# Minibinder designs against a phage gp6-like head-tail connector protein

The target is a phage gp6-like head-tail connector protein from Neisseriaceae.

Target sequence: MALLDLVKAHLRIDGDEHDTLLQHLIASATAECRRFTGLKADAAELSEPDIQTGILLAVQADFDGNPAQRTVYLRAAQALWTPFCRQFGV

Starting binder sequence: PSLDELIKILEELLEEMKKSGKESEELIQAIEIAIKLLKRFAKRAEKEGDKKAMRMIKKTMEELIEAMKGLL

A model of the two together, with the target as the first chain:
């Protein structure tokens, strides 16, 4: 399932009305994941389920307007990404 | 704080959030997933003697605790 489709299912969005916004949020969350982990854009690890679940949570953080909830979603995403940090080519 | 202390705090905060009924099912589920994975990663780091990984996991737990307190 494409990540956009997974995001729409997770957020319970049925139409294409938000696709442009969601693609920007996915790109932003992916960039944040890469900054946190050190993974390159072509890293195979970016397709790992835990990475993608963390990206979903980071997208939900930005899609929801509640700042305190946003922080919790971001910390949960970072928890999912943490194991990939130690693979920086050591 | 010890790993066991951090886990206990996380689980207590999660139960308080569930009891309050204020938070969405999606947020609660995200926290449950995070705690489960952090515990698994900490167990692996402990078994392997990976002090750097353990330090990262504890920092992540502390940051999650701080964020959860901000909701309560």
């Amino acid at each position: 399932m494409a990540l956009l489709d997974l995001v729409k299912a997770h957020l319970r969005i049925d139409g294409d009305e938000h696709d442009t916004l969601l693609q920007h949020l996915i790109a932003s969350a992916t960039a944040e994941c890469r900054r946190f982990t050190g993974l390159k854009a072509d890293a195979a690890e970016l397709s790992e389920p835990d990475i993608q679940t963390g990206i979903l949570l980071a997208v939900q953080a930005d899609f929801d307007g509640n700042p305190a909830q946003r922080t919790v979603y971001l910390r949960a995403a970072q928890a999912l990404w943490t194991p990939f940090c130690r693979q920086f080519g050591v | 704080p010890s790993l066991d202390e951090l886990i206990k705090i996380l689980e207590e905060l999660l139960e308080e959030m569930k009891k309050s009924g204020k938070e969405s099912e999606e947020l609660i589920q995200a926290i449950e997933i995070a705690i489960k994975l952090l515990k698994r990663f900490a167990k692996r780091a402990e078994k392997e003697g990976d002090k750097k990984a353990m330090r990262m996991i504890k920092k992540t737990m502390e940051e999650l605790i701080e964020a959860m307190k901000g909701l309560l």

All structures and binding outcomes described here are computed predictions, and none has been measured.

1. L64R, in helix 3 of the binder, is predicted to be very harmful. The leucine lies against target R75, whereas the arginine design cannot be placed on the target with confidence. A likely reason is that leucine suits the hydrocarbon stretch of that target side chain, while a second arginine brings two positive charges together. The starting sequence remains the working design.

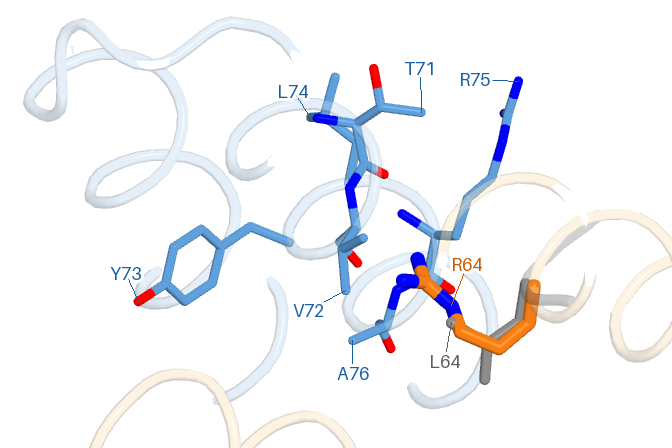
L64R laid onto the earlier pose near target V72, R75 and A76, with the old side chain in gray, the new one in orange and target residues in blue. The close-ups each come from a single predicted structure, whose polar contacts are dashed; the text follows the consensus of the predictions, so the two can differ.

2. E26N, in helix 2, gives a better predicted binder. The glutamate forms a salt bridge with target R12, while the shorter, neutral asparagine only grazes target R12, Q60 and Y73. These contacts do not explain the gain, though the salt bridge is evidently dispensable in the model. E26N enters the working design.

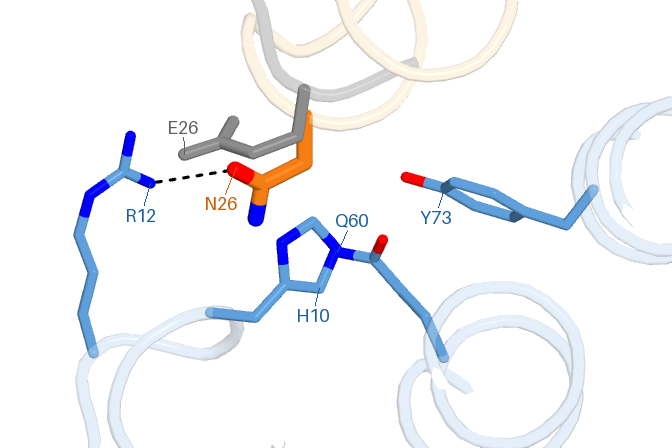
E26N with target H10, R12, Q60 and Y73.

3. With L27Y/A30I in helix 2, the design is predicted to bind much more weakly. Binder L27 rests on target Q69, V72 and Y73, with a backbone hydrogen bond to Y73, and binder A30 meets target L57 and Y73. Enlarging both leaves no reliable binding pose. Crowding is a plausible cause, but neither mutation can be blamed alone, and both are dropped.

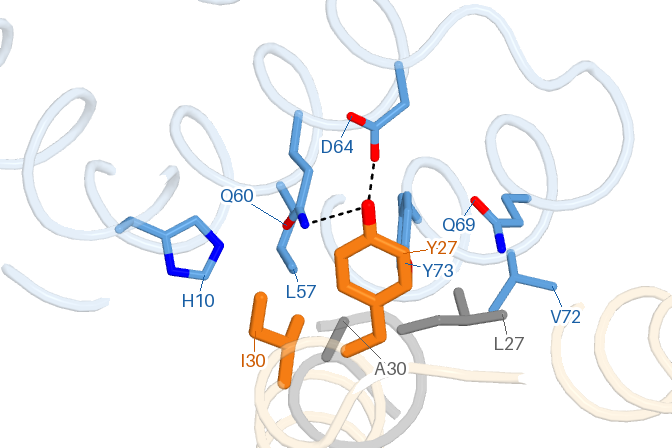
L27Y/A30I with target L57, Q69, V72 and Y73.

4. M56N, in helix 3, makes a poorer predicted binder. Methionine reaches target T82 and C85, while asparagine holds no lasting contact, probably because it is too short and polar for this patch. A salt bridge appears between binder E63 and target R75 without making up the loss. The working design keeps M56.

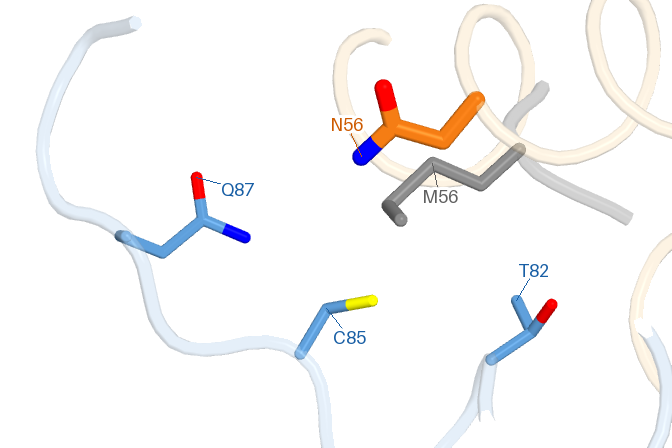
M56N with target T82, C85 and Q87.

5. L71R, near the end of helix 3, is predicted to weaken binding sharply. Leucine covers target A68, Q69 and V72, and with arginine the binder has no dependable placement. This largely nonpolar patch seems to need a hydrophobic partner, so L71 stays.

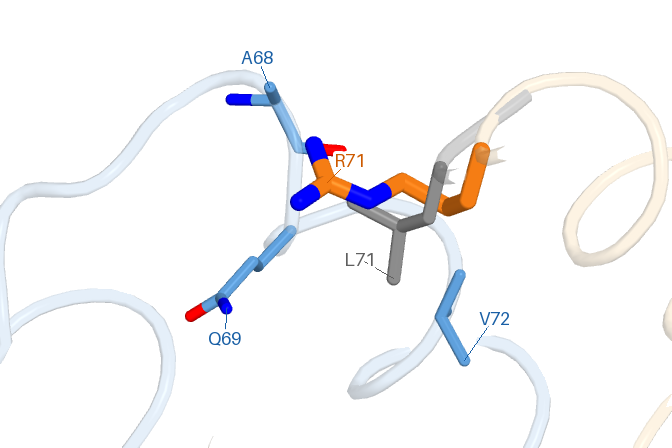
L71R with target A68, Q69 and V72.

6. E25R, in helix 2, is predicted to be harmless but brings no gain. The glutamate has no persistent contact with the target. Arginine puts its charge near the like charge of target R12, while binder M56 picks up target F88. These effects may offset each other, or both may be minor. The working design is unchanged.

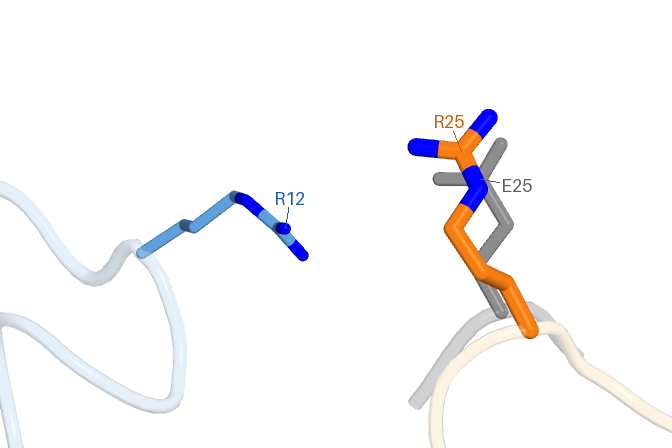
E25R with target R12.

7. The A67G design, mutated in helix 3, is predicted to bind more weakly. Alanine sits against target T71 and V72, whereas glycine only brushes them and target A68. Contacts also shift elsewhere, with binder T60 leaving target A79 and binder L64 gaining target V72. Removing the methyl group probably costs both close packing and helix stability. A67 is retained.

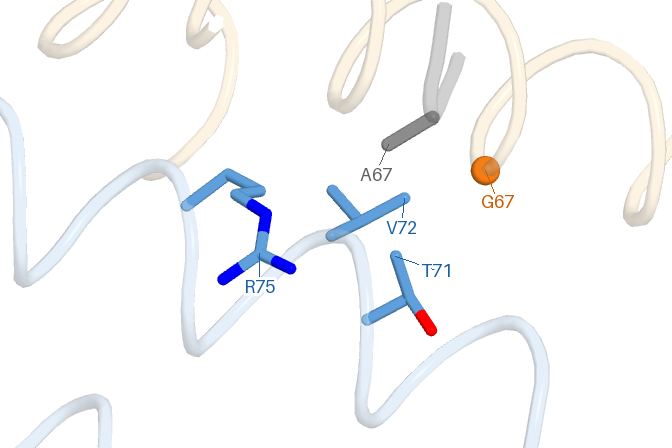
A67G with target T71, V72 and R75.

8. F41Q/T60S, in helices 2 and 3 respectively, is predicted to be helpful. Glutamine preserves the phenylalanine's contact with target P83 and adds hydrogen bonds to target D50 and the backbone of target L80. Serine, like threonine, touches target A79, and it also hydrogen-bonds to target T82. Binder L37, L38 and M56 gain packing, while binder A30 loses target L57. Better polar pairing may contribute, but the credit cannot be divided between the mutations. Both join the working design.

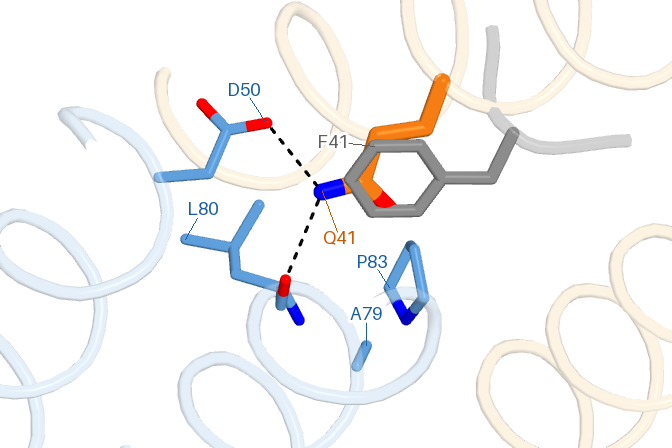
F41Q with target D50, A79, L80 and P83.

9. L64D, in helix 3, yields a far poorer predicted binder and is set aside. Leucine's packing against target R75 and A76 gives way to a salt bridge with R75, and the binder shifts. Binder N26 moves onto target H10, while binder L37 loses target T53 and binder L38 loses target A79 and L80. Since either charge fares badly at position 64, nonpolar packing appears to be what matters there.

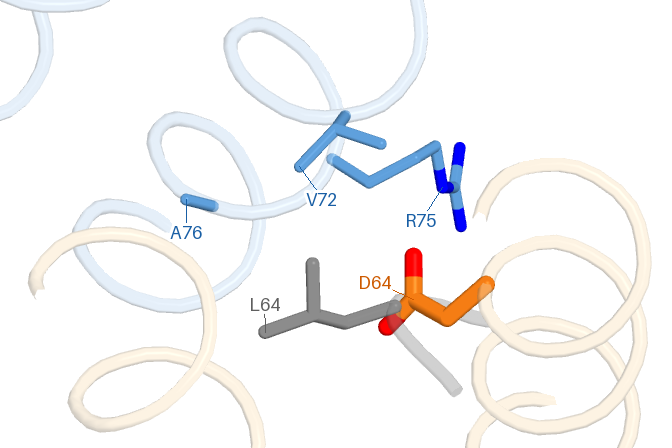
L64D with target V72, R75 and A76.

10. Q41Y/S60V, in helices 2 and 3, leaves predicted binding about the same. Tyrosine still meets target P83 and valine still meets target A79, but the hydrogen bonds to target D50, L80 and T82 disappear. Packing along binder helix 2 shows both gains and losses. Those hydrogen bonds therefore look replaceable. The working design keeps Q41 and S60.

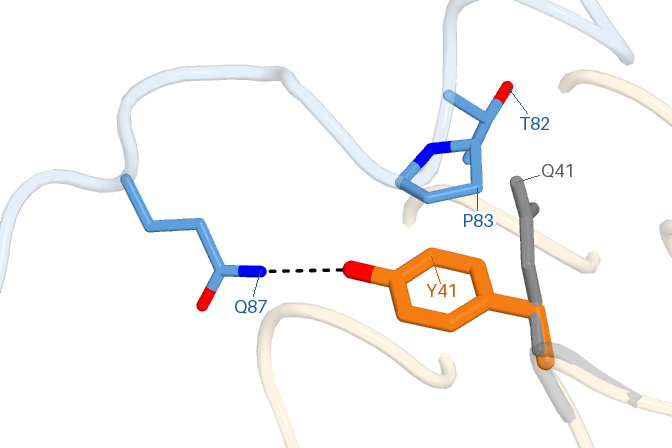
Q41Y with target T82, P83 and Q87, the old binder laid onto the new pose.

11. M56F, in helix 3, is predicted to be harmless, with no advantage. Methionine lies against target T82 and F88, while phenylalanine only skims T82. The contacts do not explain why this loss is tolerated, although the contrast with asparagine suggests that hydrophobic character counts here. M56 remains.

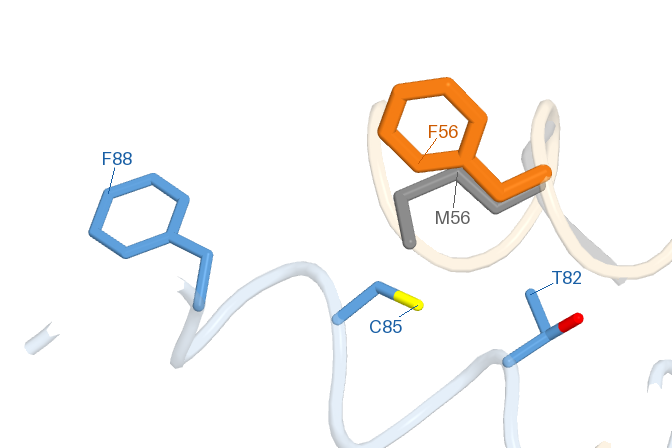
M56F with target T82, C85 and F88.

12. A67R, in helix 3, is predicted to be harmful. Arginine touches the same target residues as alanine, T71, V72 and R75, and binder E63 gains a salt bridge to R75. However, binder M56 loses target F88 and binder M68 loses target V72. Extra bulk, or positive charge beside target R75, may disturb the fit. Alanine, favored over both a smaller and a larger residue, stays.

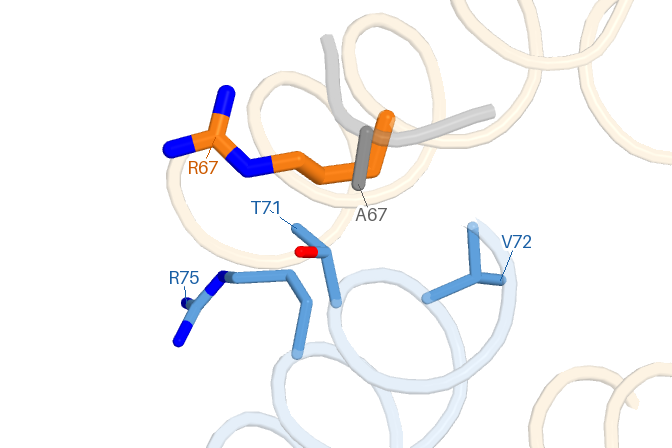
A67R with target T71, V72 and R75.

13. With L37S in helix 2, the design is predicted to bind much more tightly. Leucine presses on target T53 and L80, while serine makes only glancing contact with target D50, A79 and L80. Binder N26, A30 and I33 gain packing on target Q60, L57 and L80 respectively, although binder L38 leaves target L80 and binder Q41 loses its hydrogen bonds to target D50 and L80. The smaller side chain may let the rest of the helix settle more closely. L37S is carried forward.

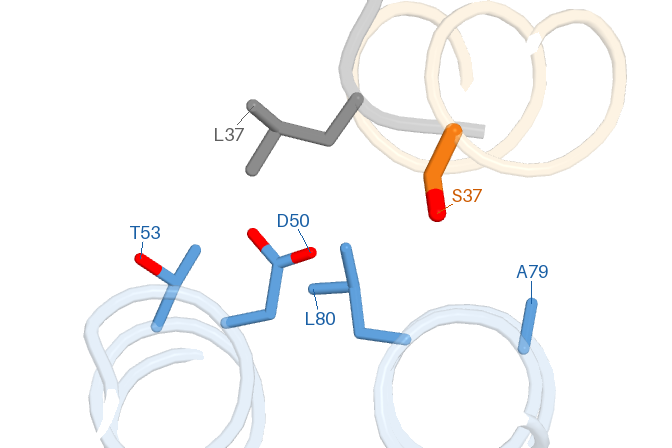
L37S with target D50, T53, A79 and L80.

14. M68R, in helix 3, makes no real difference to predicted binding. Both side chains barely reach target V72, and binder L64 adds a contact with target A76. The position probably lies at the rim of the interface, where a charge can face solvent. The mutation is not adopted.

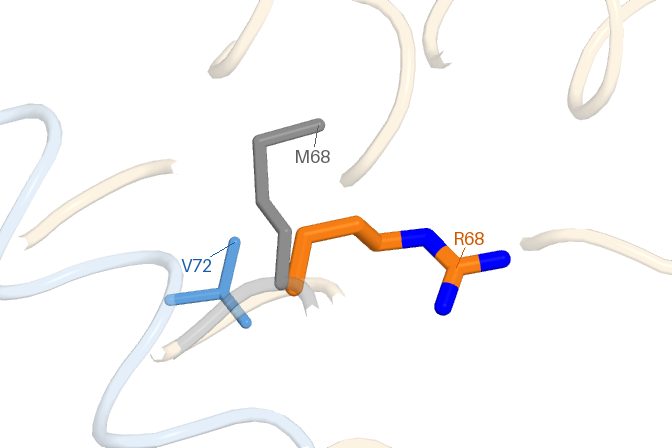
M68R with target V72.

15. A30V, in helix 2, produces a poorer predicted binder. Valine keeps alanine's contacts with target L57 and Y73, but binder N26 loses its hydrogen bond to target R12 and its packing on target Q60, and binder L27 loses target Q69. The branched side chain may prop this end of the helix away, a reading consistent with the L27Y/A30I result. The working design retains A30.

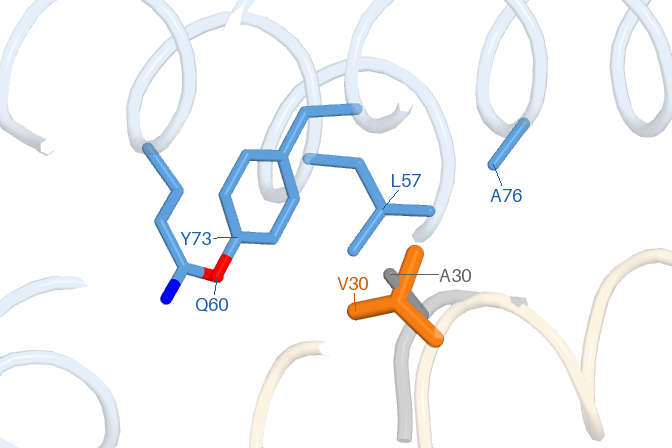
A30V with target L57, Q60, Y73 and A76.

16. S60V on its own, in helix 3, is predicted to be neutral. Serine lightly touches target Q78, A79 and T82, whereas valine sits more firmly against A79. Meanwhile binder N26 loses its hydrogen bond to target R12, and binder K52 leaves target Q87 and G89. The local gain may balance these losses. S60 is kept.

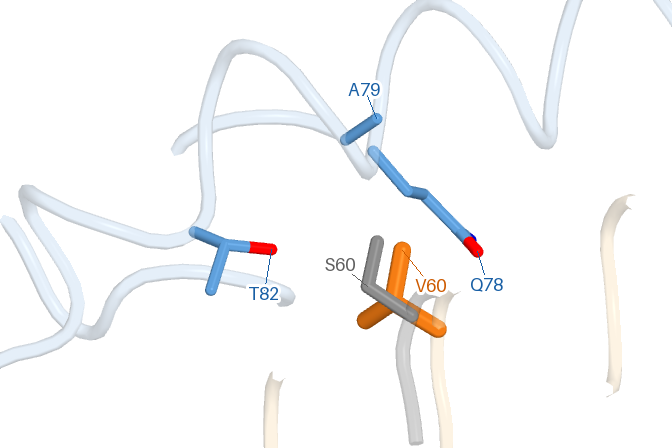
S60V with target Q78, A79 and T82.

The best design overall is design 13, which carries E26N/L37S/F41Q/T60S and is a far better predicted binder than the start, with a confidently modelled interface.

Final binder sequence: PSLDELIKILEELLEEMKKSGKESENLIQAIEIAIKSLKRQAKRAEKEGDKKAMRMIKKSMEELIEAMKGLL

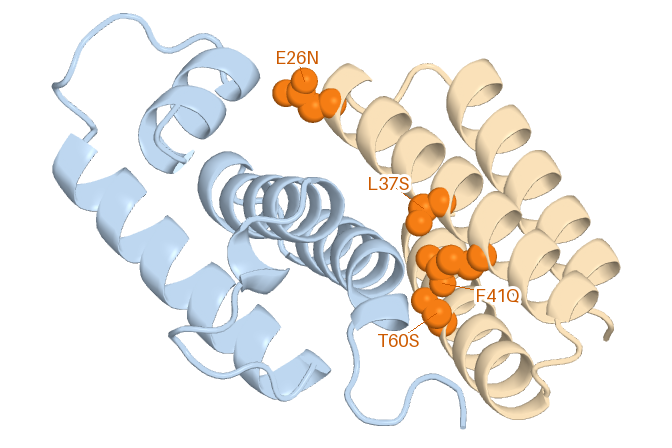
The final complex, with the target in pale blue, the binder in pale orange and the E26N/L37S/F41Q/T60S side chains as orange spheres.

Against this target, the predictions favor two helices presenting a closely fitted, mostly nonpolar face. On binder helix 3, they favor leucine at 64 against target R75, leucine at 71 over target A68, Q69 and V72, and alanine at 67 between them. Binder position 56, by the target loop holding C85 and F88, accepts the hydrophobic methionine or phenylalanine.

On binder helix 2, L27 lies over target V72 and Y73, and small residues are favored at two sites: alanine at 30, against target L57 and Y73, and serine at 37, near target L80. Asparagine is preferred to glutamate at binder position 26, where it ends up hydrogen-bonded to target R12. Binder positions 25, 41, 60 and 68 appear more forgiving.

The predictions argue against either charge at binder position 64, arginine at 67 or 71, glycine at 67, asparagine at 56 and added bulk at 30. They also caution against giving up packing for a salt bridge, since a side chain's effect on the fit of its neighbors seems to matter as much as its own contacts.